Fitting an antibody to a BamD-like protein

The surface this antibody covers is mostly helical, with a few loop residues, and mixes charged side chains with aromatic and aliphatic ones. It belongs to an outer membrane lipoprotein BamD-like domain-containing protein from Spirochaetota.

The target sequence, possibly a single domain: MFKKTLFSSFLLLVFFGCSSVNVRPLSELSDPRLIFEEGLKLVSAKEYNMAMDYFNFILTNYSQPENEKYYSWALYETGFCFYMLGDDKQALDHFNLVLGSAKTRGPRNLASLLKDKISRGNGYKNTSYN

The starting antibody Fv: VH: EVQLVESGGGLVQPGGSLRLSCAASGFNYLLDLIHWVRQAPGKGLEWVGLIILRFGPTIYDPKFQDRATISADNSKNTAYLQMNSLRAEDTAVYYCAREDDLYIDYWGQGTLVTVSS VL: DIQMTQSPSSLSASVGDRVTITCRASRDVRNYLNWYQQKPGKAPKVLIYYADTLAEGVPSRFSGSGSGTDYTLTISSLQPEDFATYYCLQEWYPTDTFGQGTKVEIK

Folding the sequences together gives this model.
């Protein structure tokens, strides 16, 4: 009873969260800057899975080198979303891709800082315990 | 067009503090970086640190880490440099500069801070 | 922890001369090496980024080259307006490092 009530309350919180976030659908957007800005609104609303839909759209449709700025930021923000969801493996994978390919400082420096934070702050996530 | 304007310079006594402002306009502020760079009279450029305006993380040259604070108020498109425990060698022109993703492309005019007894 | 060493520290040259300024990094900076020009009383201005790419509006007599730890700024035919101090800057590591500068004086 209580656990089912919490699950129902979680669904209501998700619905309530979605109704408090006003984003334009990807089908209406053709400018990677605008797509990225909608993704940022979703990050601010803690809708990380939805935010990644927007960032992944950039990664698929607006690649390097023509779209270096928004591609590199989208790659970082995807890693950040995985980090906030507690998926440190996917977060580290994306931060390593940023560090290996991005020509821009913002994504590189943030990826480096969060990679270091994962190493210091979550030892049990970074190791196999005996 | 992109414009950066520093303010808050002037005469400061040793042991005092400075608080500089960098007012920015004409670009997409949130995806850019703001650097602080200083130059003592007749000397070279010295990097102090930066702020990544996306969420506000900061990075400093280690020699300033303990007494410098870079911050931003994104609602005012303004970045700040606070430095404490000033000494004569902190006398310099202080520049703020924007990095748009690839390199530092715009600099402010600089503001002079003089630390003298 | 990255040192950036420019050579020479200063030079005098005549209009029309080819000028070469070098910048050595203590570790590989992966071509994230920029060149700036600063005239007296002015803020610095970017010339070259990513080792060899000419910034917008910069005259073609300026060029950059190098890789790894060794980088070069070349002015193919020095003009009177090129009297300035030139700085390299590395941006590969989280903290930035300027070279100490090279002052170019026109005879």
């Amino acid at each position: 009873m209580f656990k089912k009530t919490l699950f129902s309350s979680f669904l209501l919180l998700v619905f309530f969260g979605c109704s408090s976030v006003n984003v334009r659908p990807l089908s209406e957007l053709s400018d990677p800057r605008l797509i990225f800005e909608e993704g940022l609104k979703l990050v601010s609303a803690k809708e990380y899975n939805m935010a990644m839909d927007y960032f992944n759209f950039i990664l698929t449709n607006y690649s390097q080198p023509e779209n270096e700025k928004y591609y590199s930021w989208a790659l970082y923000e995807t890693g950040f979303c995985f980090y906030m969801l507690g998926d440190d493996k996917q977060a580290l994978d994306h931060f390593n891709l940023v560090l290996g390919s991005a020509k821009t400082r913002g994504p590189r420096n943030l990826a480096s800082l969060l990679k270091d934070k994962i190493s210091r702050g979550n030892g049990y996530k970074n190791t196999s315990y005996n | 067009e992109v414009q950066l304007v520093e303010s808050g310079g002037g005469l400061v006594q040793p042991g005092g503090s400075l608080r500089l402002s960098c007012a920015a306009s004409g670009f997409n502020y949130l995806l850019d970086l703001i650097h602080w760079v200083r130059q003592a009279p007749g000397k070279g450029l010295e990097w102090v640190g930066l702020i990544i305006l996306r969420f506000g993380p900061t990075i400093y040259d280690p020699k300033f880490q303990d007494r410098a604070t870079i911050s931003a108020d994104n609602s005012k498109n303004t970045a700040y440099l606070q430095m404490n425990s000033l000494r004569a060698e902190d006398t310099a022109v202080y520049y703020c500069a924007r990095e748009d993703d690839l390199y530092i492309d715009y600099w402010g005019q600089g503001t002079l801070v003089t630390v003298s007894s | 922890d990255i040192q950036m060493t420019q050579s020479p520290s200063s030079l005098s040259a005549s209009v029309g001369d080819r000028v070469t300024i070098t910048c050595r990094a203590s570790r590989d900076v992966r071509n994230y090496l920029n060149w700036y020009q600063q005239k007296p009383g002015k803020a610095p201005k970017v010339l070259i980024y990513y080792a060899d790419t000419l910034a917008e509006g910069v005259p073609s007599r300026f060029s950059g080259s190098g890789s790894g730890t060794d980088y070069t700024l070349t002015i193919s035919s020095l003009q009177p307006e090129d009297f300035a101090t030139y700085y390299c800057l590395q941006e590969w590591y989280p903290t930035d490092t300027f070279g100490q500068g090279t002052k170019v004086e026109i005879k």

Antibody residues are marked heavy or light, and all others are the target's. Numbering runs sequentially along each chain. Every structure and binding verdict here is computed, not measured.

After light D96S, does the antibody attach better than the starting design? No, it is predicted to attach about as before. The aspartate, in CDR-L3, forms a salt bridge with target R105, and serine replaces this with a hydrogen bond. A small polar partner apparently suffices here, but the starting design remains the current lead.

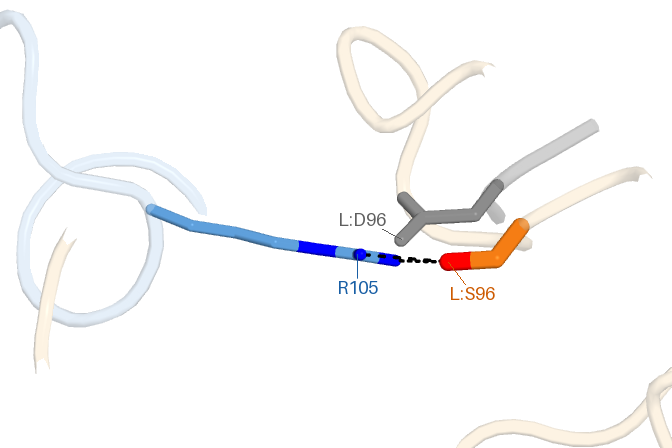
Light D96S beside target R105, with the old side chain gray, the new one orange and the target blue. Here and below, any dashes link polar atoms that lie close in one sampled model; some don't hold up in repeat predictions, and the text doesn't count them.

Does light P94L compromise binding? No, it is a predicted improvement and becomes the current lead. The CDR-L3 proline only grazes target R105, N109 and S112. Leucine rests against N109 and makes a backbone hydrogen bond to R105, while light Y50 gains contact with target K103. Removing the proline ring frees a backbone amide and may let the loop settle more closely.

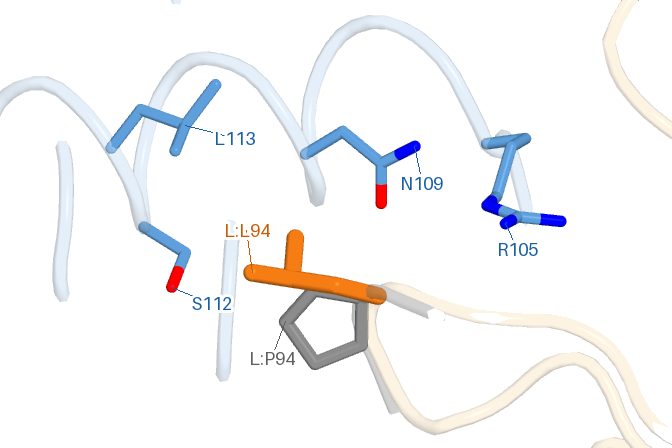
Light P94L with target R105, N109, S112 and L113.

Would you expect heavy F55R to help the antibody engage? Yes, it is predicted to help, and the mutation is kept. In the current lead, this CDR-H2 phenylalanine has no lasting contact. Arginine forms a salt bridge with target E77 and lies against F80 and N130. Heavy R54 also gains target L110, although heavy L31 loses target K69. A second positive charge at E77 plausibly drives the gain.

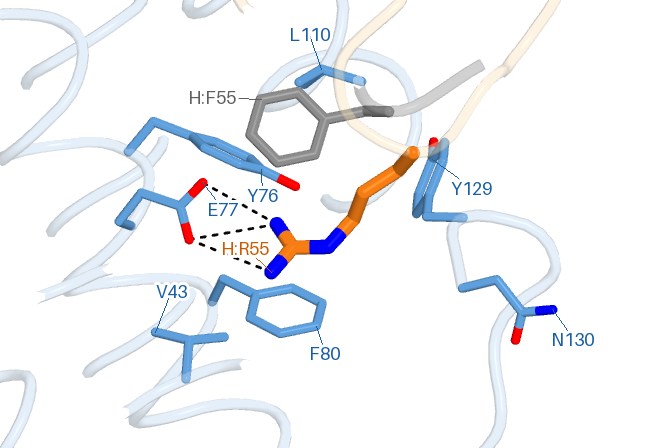
Heavy F55R among target residues including E77, F80, L110 and N130.

Is binding lower or higher after heavy L102V? Lower, by prediction, so leucine stays. This CDR-H3 residue leans on target K103, whereas the shorter valine meets T104 instead. Light Y50 also loses K103, and light L94 loses its backbone hydrogen bond to target R105. Leucine's reach seems to help seat both chains against this stretch.

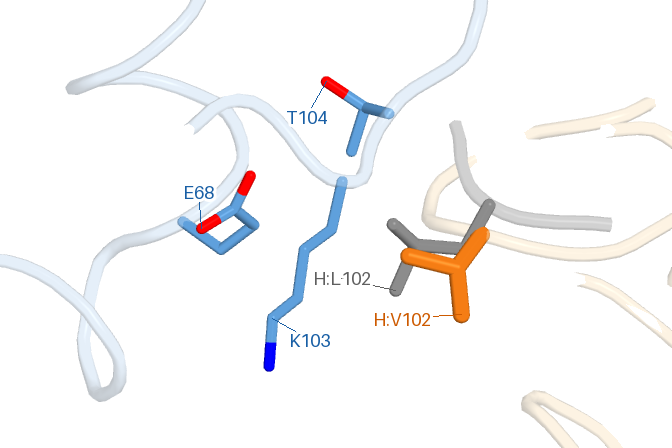
Heavy L102V with target E68, K103 and T104.

Does the antibody attach better after heavy D100E? Yes, it is predicted to attach far better, and this becomes the current lead. The CDR-H3 aspartate has a salt bridge and a backbone hydrogen bond to target K69. Glutamate keeps the bridge and trades the hydrogen bond for packing against the lysine, while heavy I52 gains contact with target N109. The extra methylene may let the charges pair more comfortably, though these modest changes do not fully explain so large a gain.

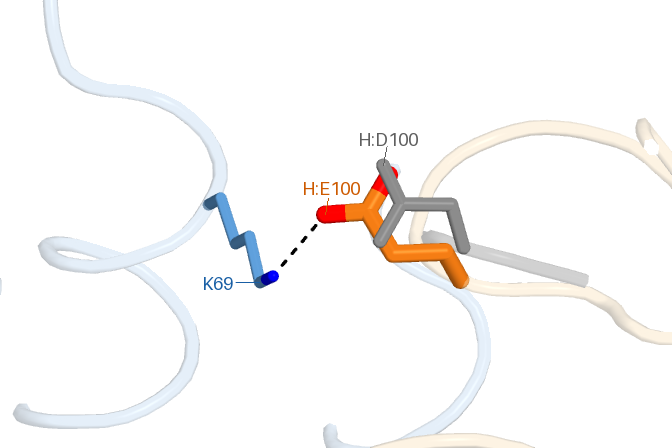
Heavy D100E beside target K69.

Does heavy P57V compromise binding relative to the current lead? No, predicted binding matches it, and proline is retained. This CDR-H2 proline touches target L110 and L113. Valine keeps only L110, which heavy R55 now also reaches, so the loss and gain may offset each other.

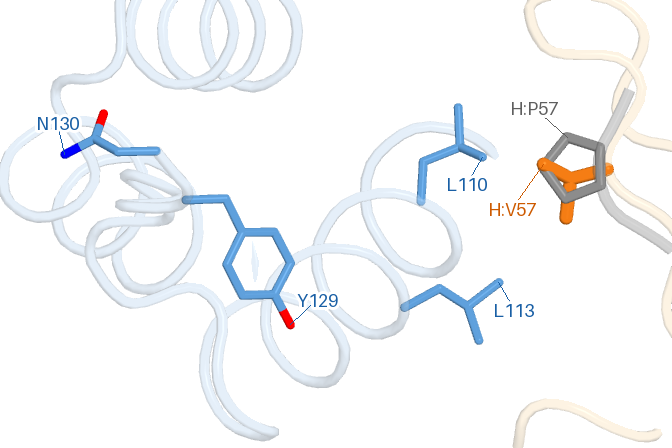
Heavy P57V with target L110, L113, Y129 and N130.

Should light E91L help the antibody engage? No, it is expected to hinder engagement greatly and is dropped. The CDR-L3 glutamate forms a salt bridge with target R105. Leucine lies against that arginine and makes backbone hydrogen bonds to it and R108, but offers no charge. Heavy I52 loses target N109, and light L94 loses its hydrogen bond to R105. Added packing, including light W92 against R108, apparently cannot make up for the missing charge pair and these neighbouring losses.

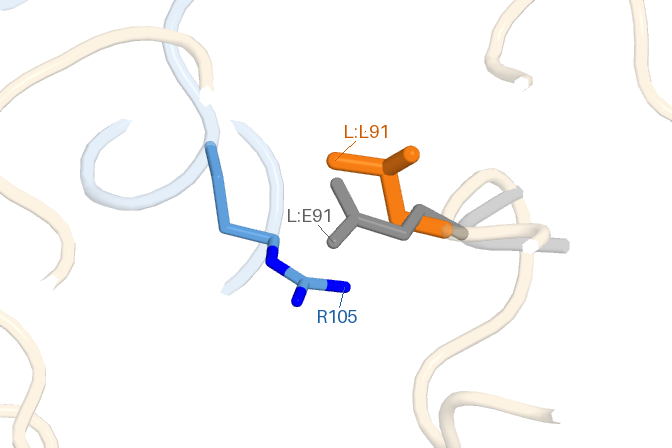
Light E91L beside target R105.

Does heavy I52T leave binding lower or higher? Neither, as computed binding is essentially the same, and isoleucine stays. From CDR-H2, it rests on target N109 and L110. Threonine keeps the L110 contact and uses its hydroxyl to hydrogen bond with N109, seemingly an even trade at a partly polar spot.

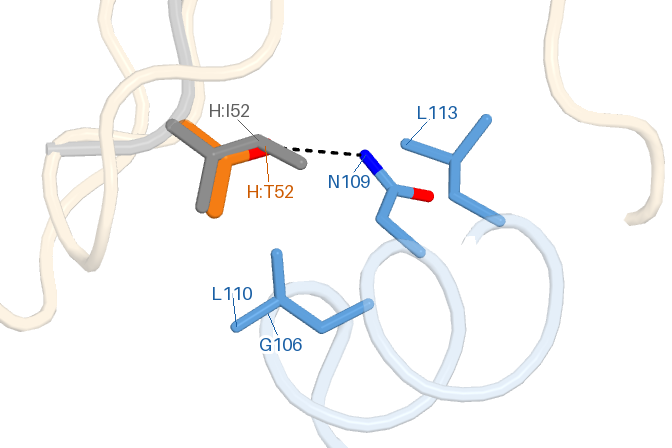
Heavy I52T with target G106, N109, L110 and L113.

With light V29I, does the antibody attach better than before? No, the prediction is about the same, and the current lead stands. Neither residue at this CDR-L1 position holds a contact with the target, which probably explains why an added methyl group matters so little.

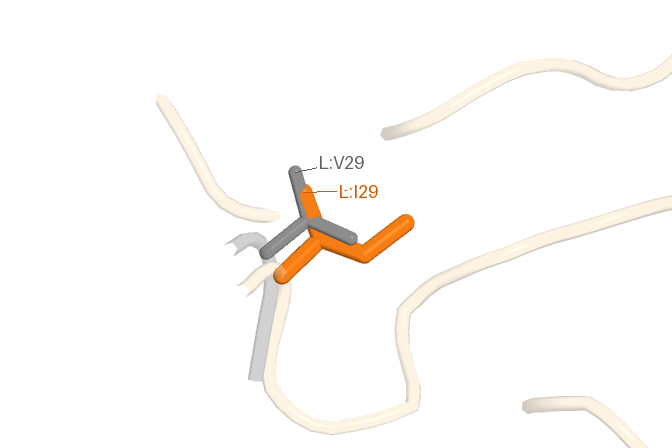
Light V29I, with no target residue near enough to be drawn.

Is binding compromised by light D96W? Yes, predicted binding falls sharply, and the mutation is discarded. Tryptophan lies against target R105 in place of the aspartate's salt bridge. Heavy E99 loses its own bridge to R105, heavy L33 loses contact with it, and light Y32 shifts from target R108 to R105. New backbone hydrogen bonds from light E91 and W92 do not compensate. Since uncharged serine is tolerated in the first round, the likely trouble is bulk that disturbs the arginine's other partners.

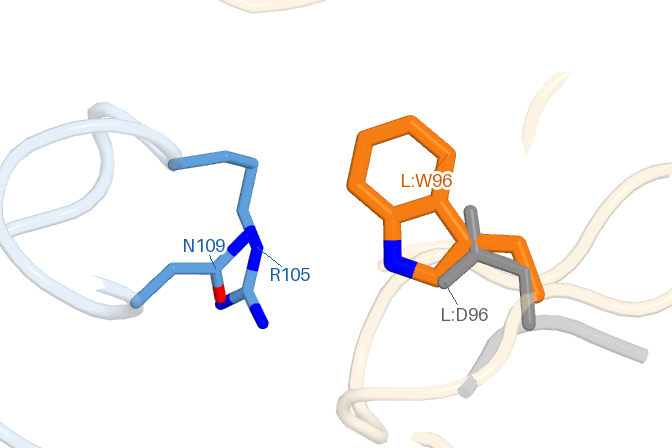
Light D96W with target R105 and N109.

Would you expect heavy R54N to help engagement? No, it is predicted to hinder it, so arginine remains. This CDR-H2 side chain runs along target L40, W73 and L110 and forms a salt bridge with E77. Asparagine manages only the W73 contact and a hydrogen bond to E77. Heavy P57 also loses target L113, though heavy L31 gains target Y70. The shorter, neutral residue probably lacks both the reach and the charge this site favors.

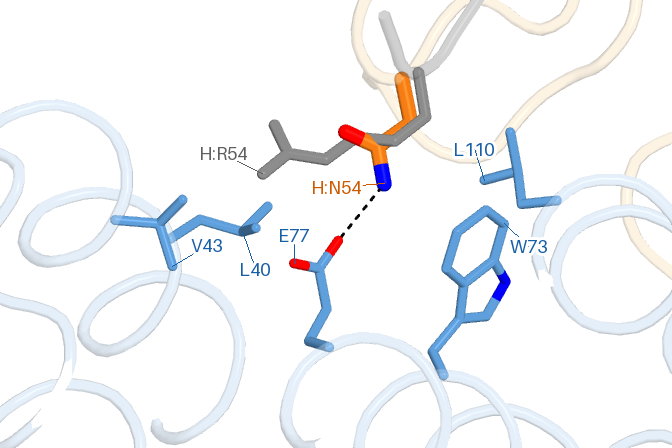
Heavy R54N with target L40, V43, W73, E77 and L110.

Is binding lower or higher after light Y93V? Neither, in the prediction, and tyrosine is kept. This CDR-L3 ring merely brushes target R105, and valine has only glancing contacts there and with L99, R108 and N109. Neighbouring light L94 swaps packing on N109 for a backbone hydrogen bond. The ring appears to contribute little.

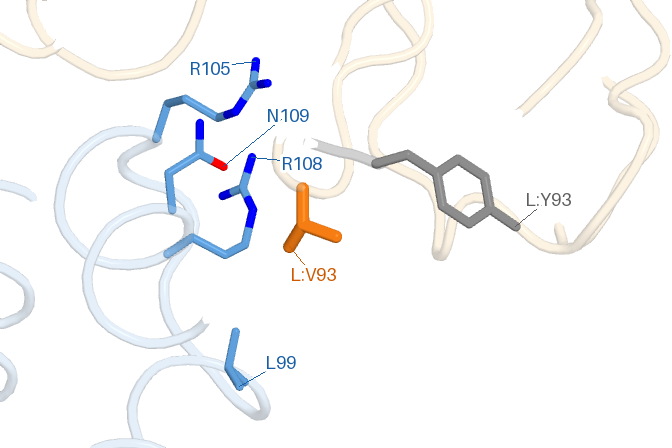
Light Y93V with target L99, R105, R108 and N109.

Does heavy R54K make the antibody attach better? No, it is predicted to attach far less well, and the mutation is set aside. Lysine keeps the positive charge but holds none of arginine's contacts with target L40, W73, E77 or L110. The losses spread along CDR-H2, as heavy I52, R55 and P57 let go of target N109, F80 and L113, respectively. Charge alone seems insufficient. Arginine's flat, hydrogen-bonding tip may anchor the loop, a role that asparagine's amide partly fills.

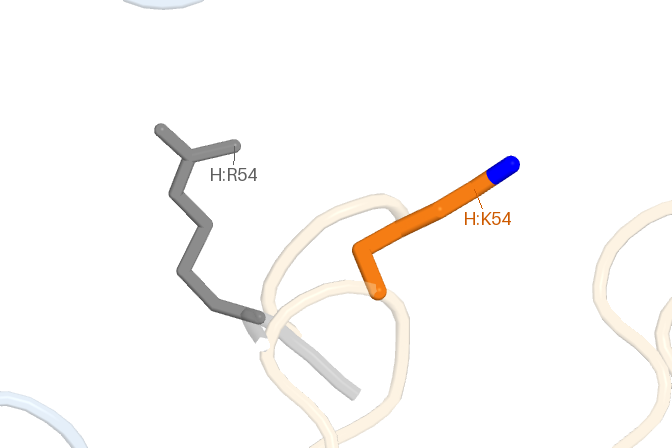
Heavy R54K, with the old antibody laid onto the new pose and no target residue near enough to be drawn.

Does heavy T58L compromise binding? Yes, modelled binding is weaker, so threonine stays. It only skims target N130, and leucine finds no stable contact. Nearby, however, heavy R54 loses target L40 and W73, and heavy I52 loses target N109, while heavy R55 picks up W73. The effect looks indirect, with threonine perhaps supporting the shape of CDR-H2.

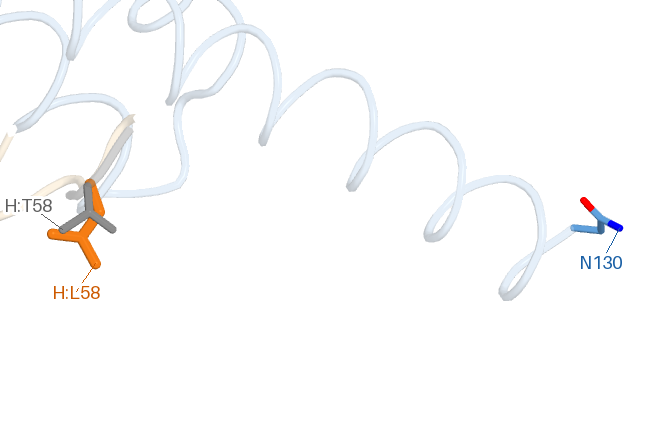
Heavy T58L beside target N130.

Which design comes out best overall? It is the one carrying light P94L, heavy F55R and heavy D100E. It is predicted to bind far better than the starting antibody, and its interface is modelled with confidence.

Its sequence: VH: EVQLVESGGGLVQPGGSLRLSCAASGFNYLLDLIHWVRQAPGKGLEWVGLIILRRGPTIYDPKFQDRATISADNSKNTAYLQMNSLRAEDTAVYYCAREEDLYIDYWGQGTLVTVSS VL: DIQMTQSPSSLSASVGDRVTITCRASRDVRNYLNWYQQKPGKAPKVLIYYADTLAEGVPSRFSGSGSGTDYTLTISSLQPEDFATYYCLQEWYLTDTFGQGTKVEIK

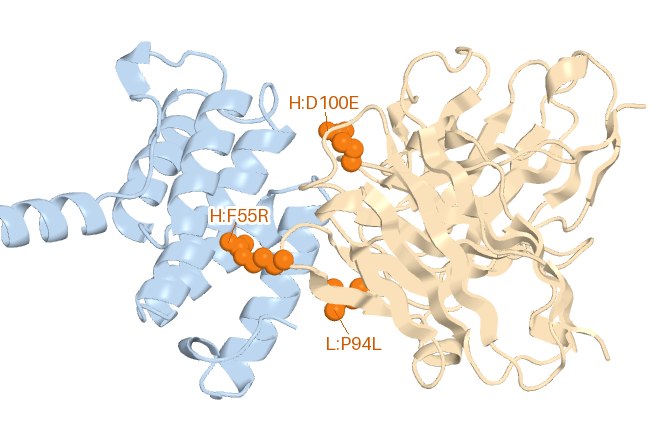
The whole final complex, with the target pale blue, the antibody pale orange and the side chains that differ from the start as orange spheres.

What, then, does this target want from a binder? The predictions favor matching charges at three sites. Target R105 takes the acids heavy E99, light E91 and light D96, of which the last can also be serine. Target K69 pairs better with glutamate than with aspartate at heavy 100. Target E77 takes arginines at heavy 54 and 55, which between them also cover target L40, W73, F80 and L110.

Around those charges, the predictions favor leucine at light 94 against target N109 and at heavy 102 against target K103, along with threonine at heavy 58. They tolerate the substitutions tried at heavy 52 and 57 and light 29 and 93. They argue against a hydrophobic replacement for light E91, a bulky ring at light 96, shortening heavy L102, or giving up heavy R54, even for a lysine of the same charge.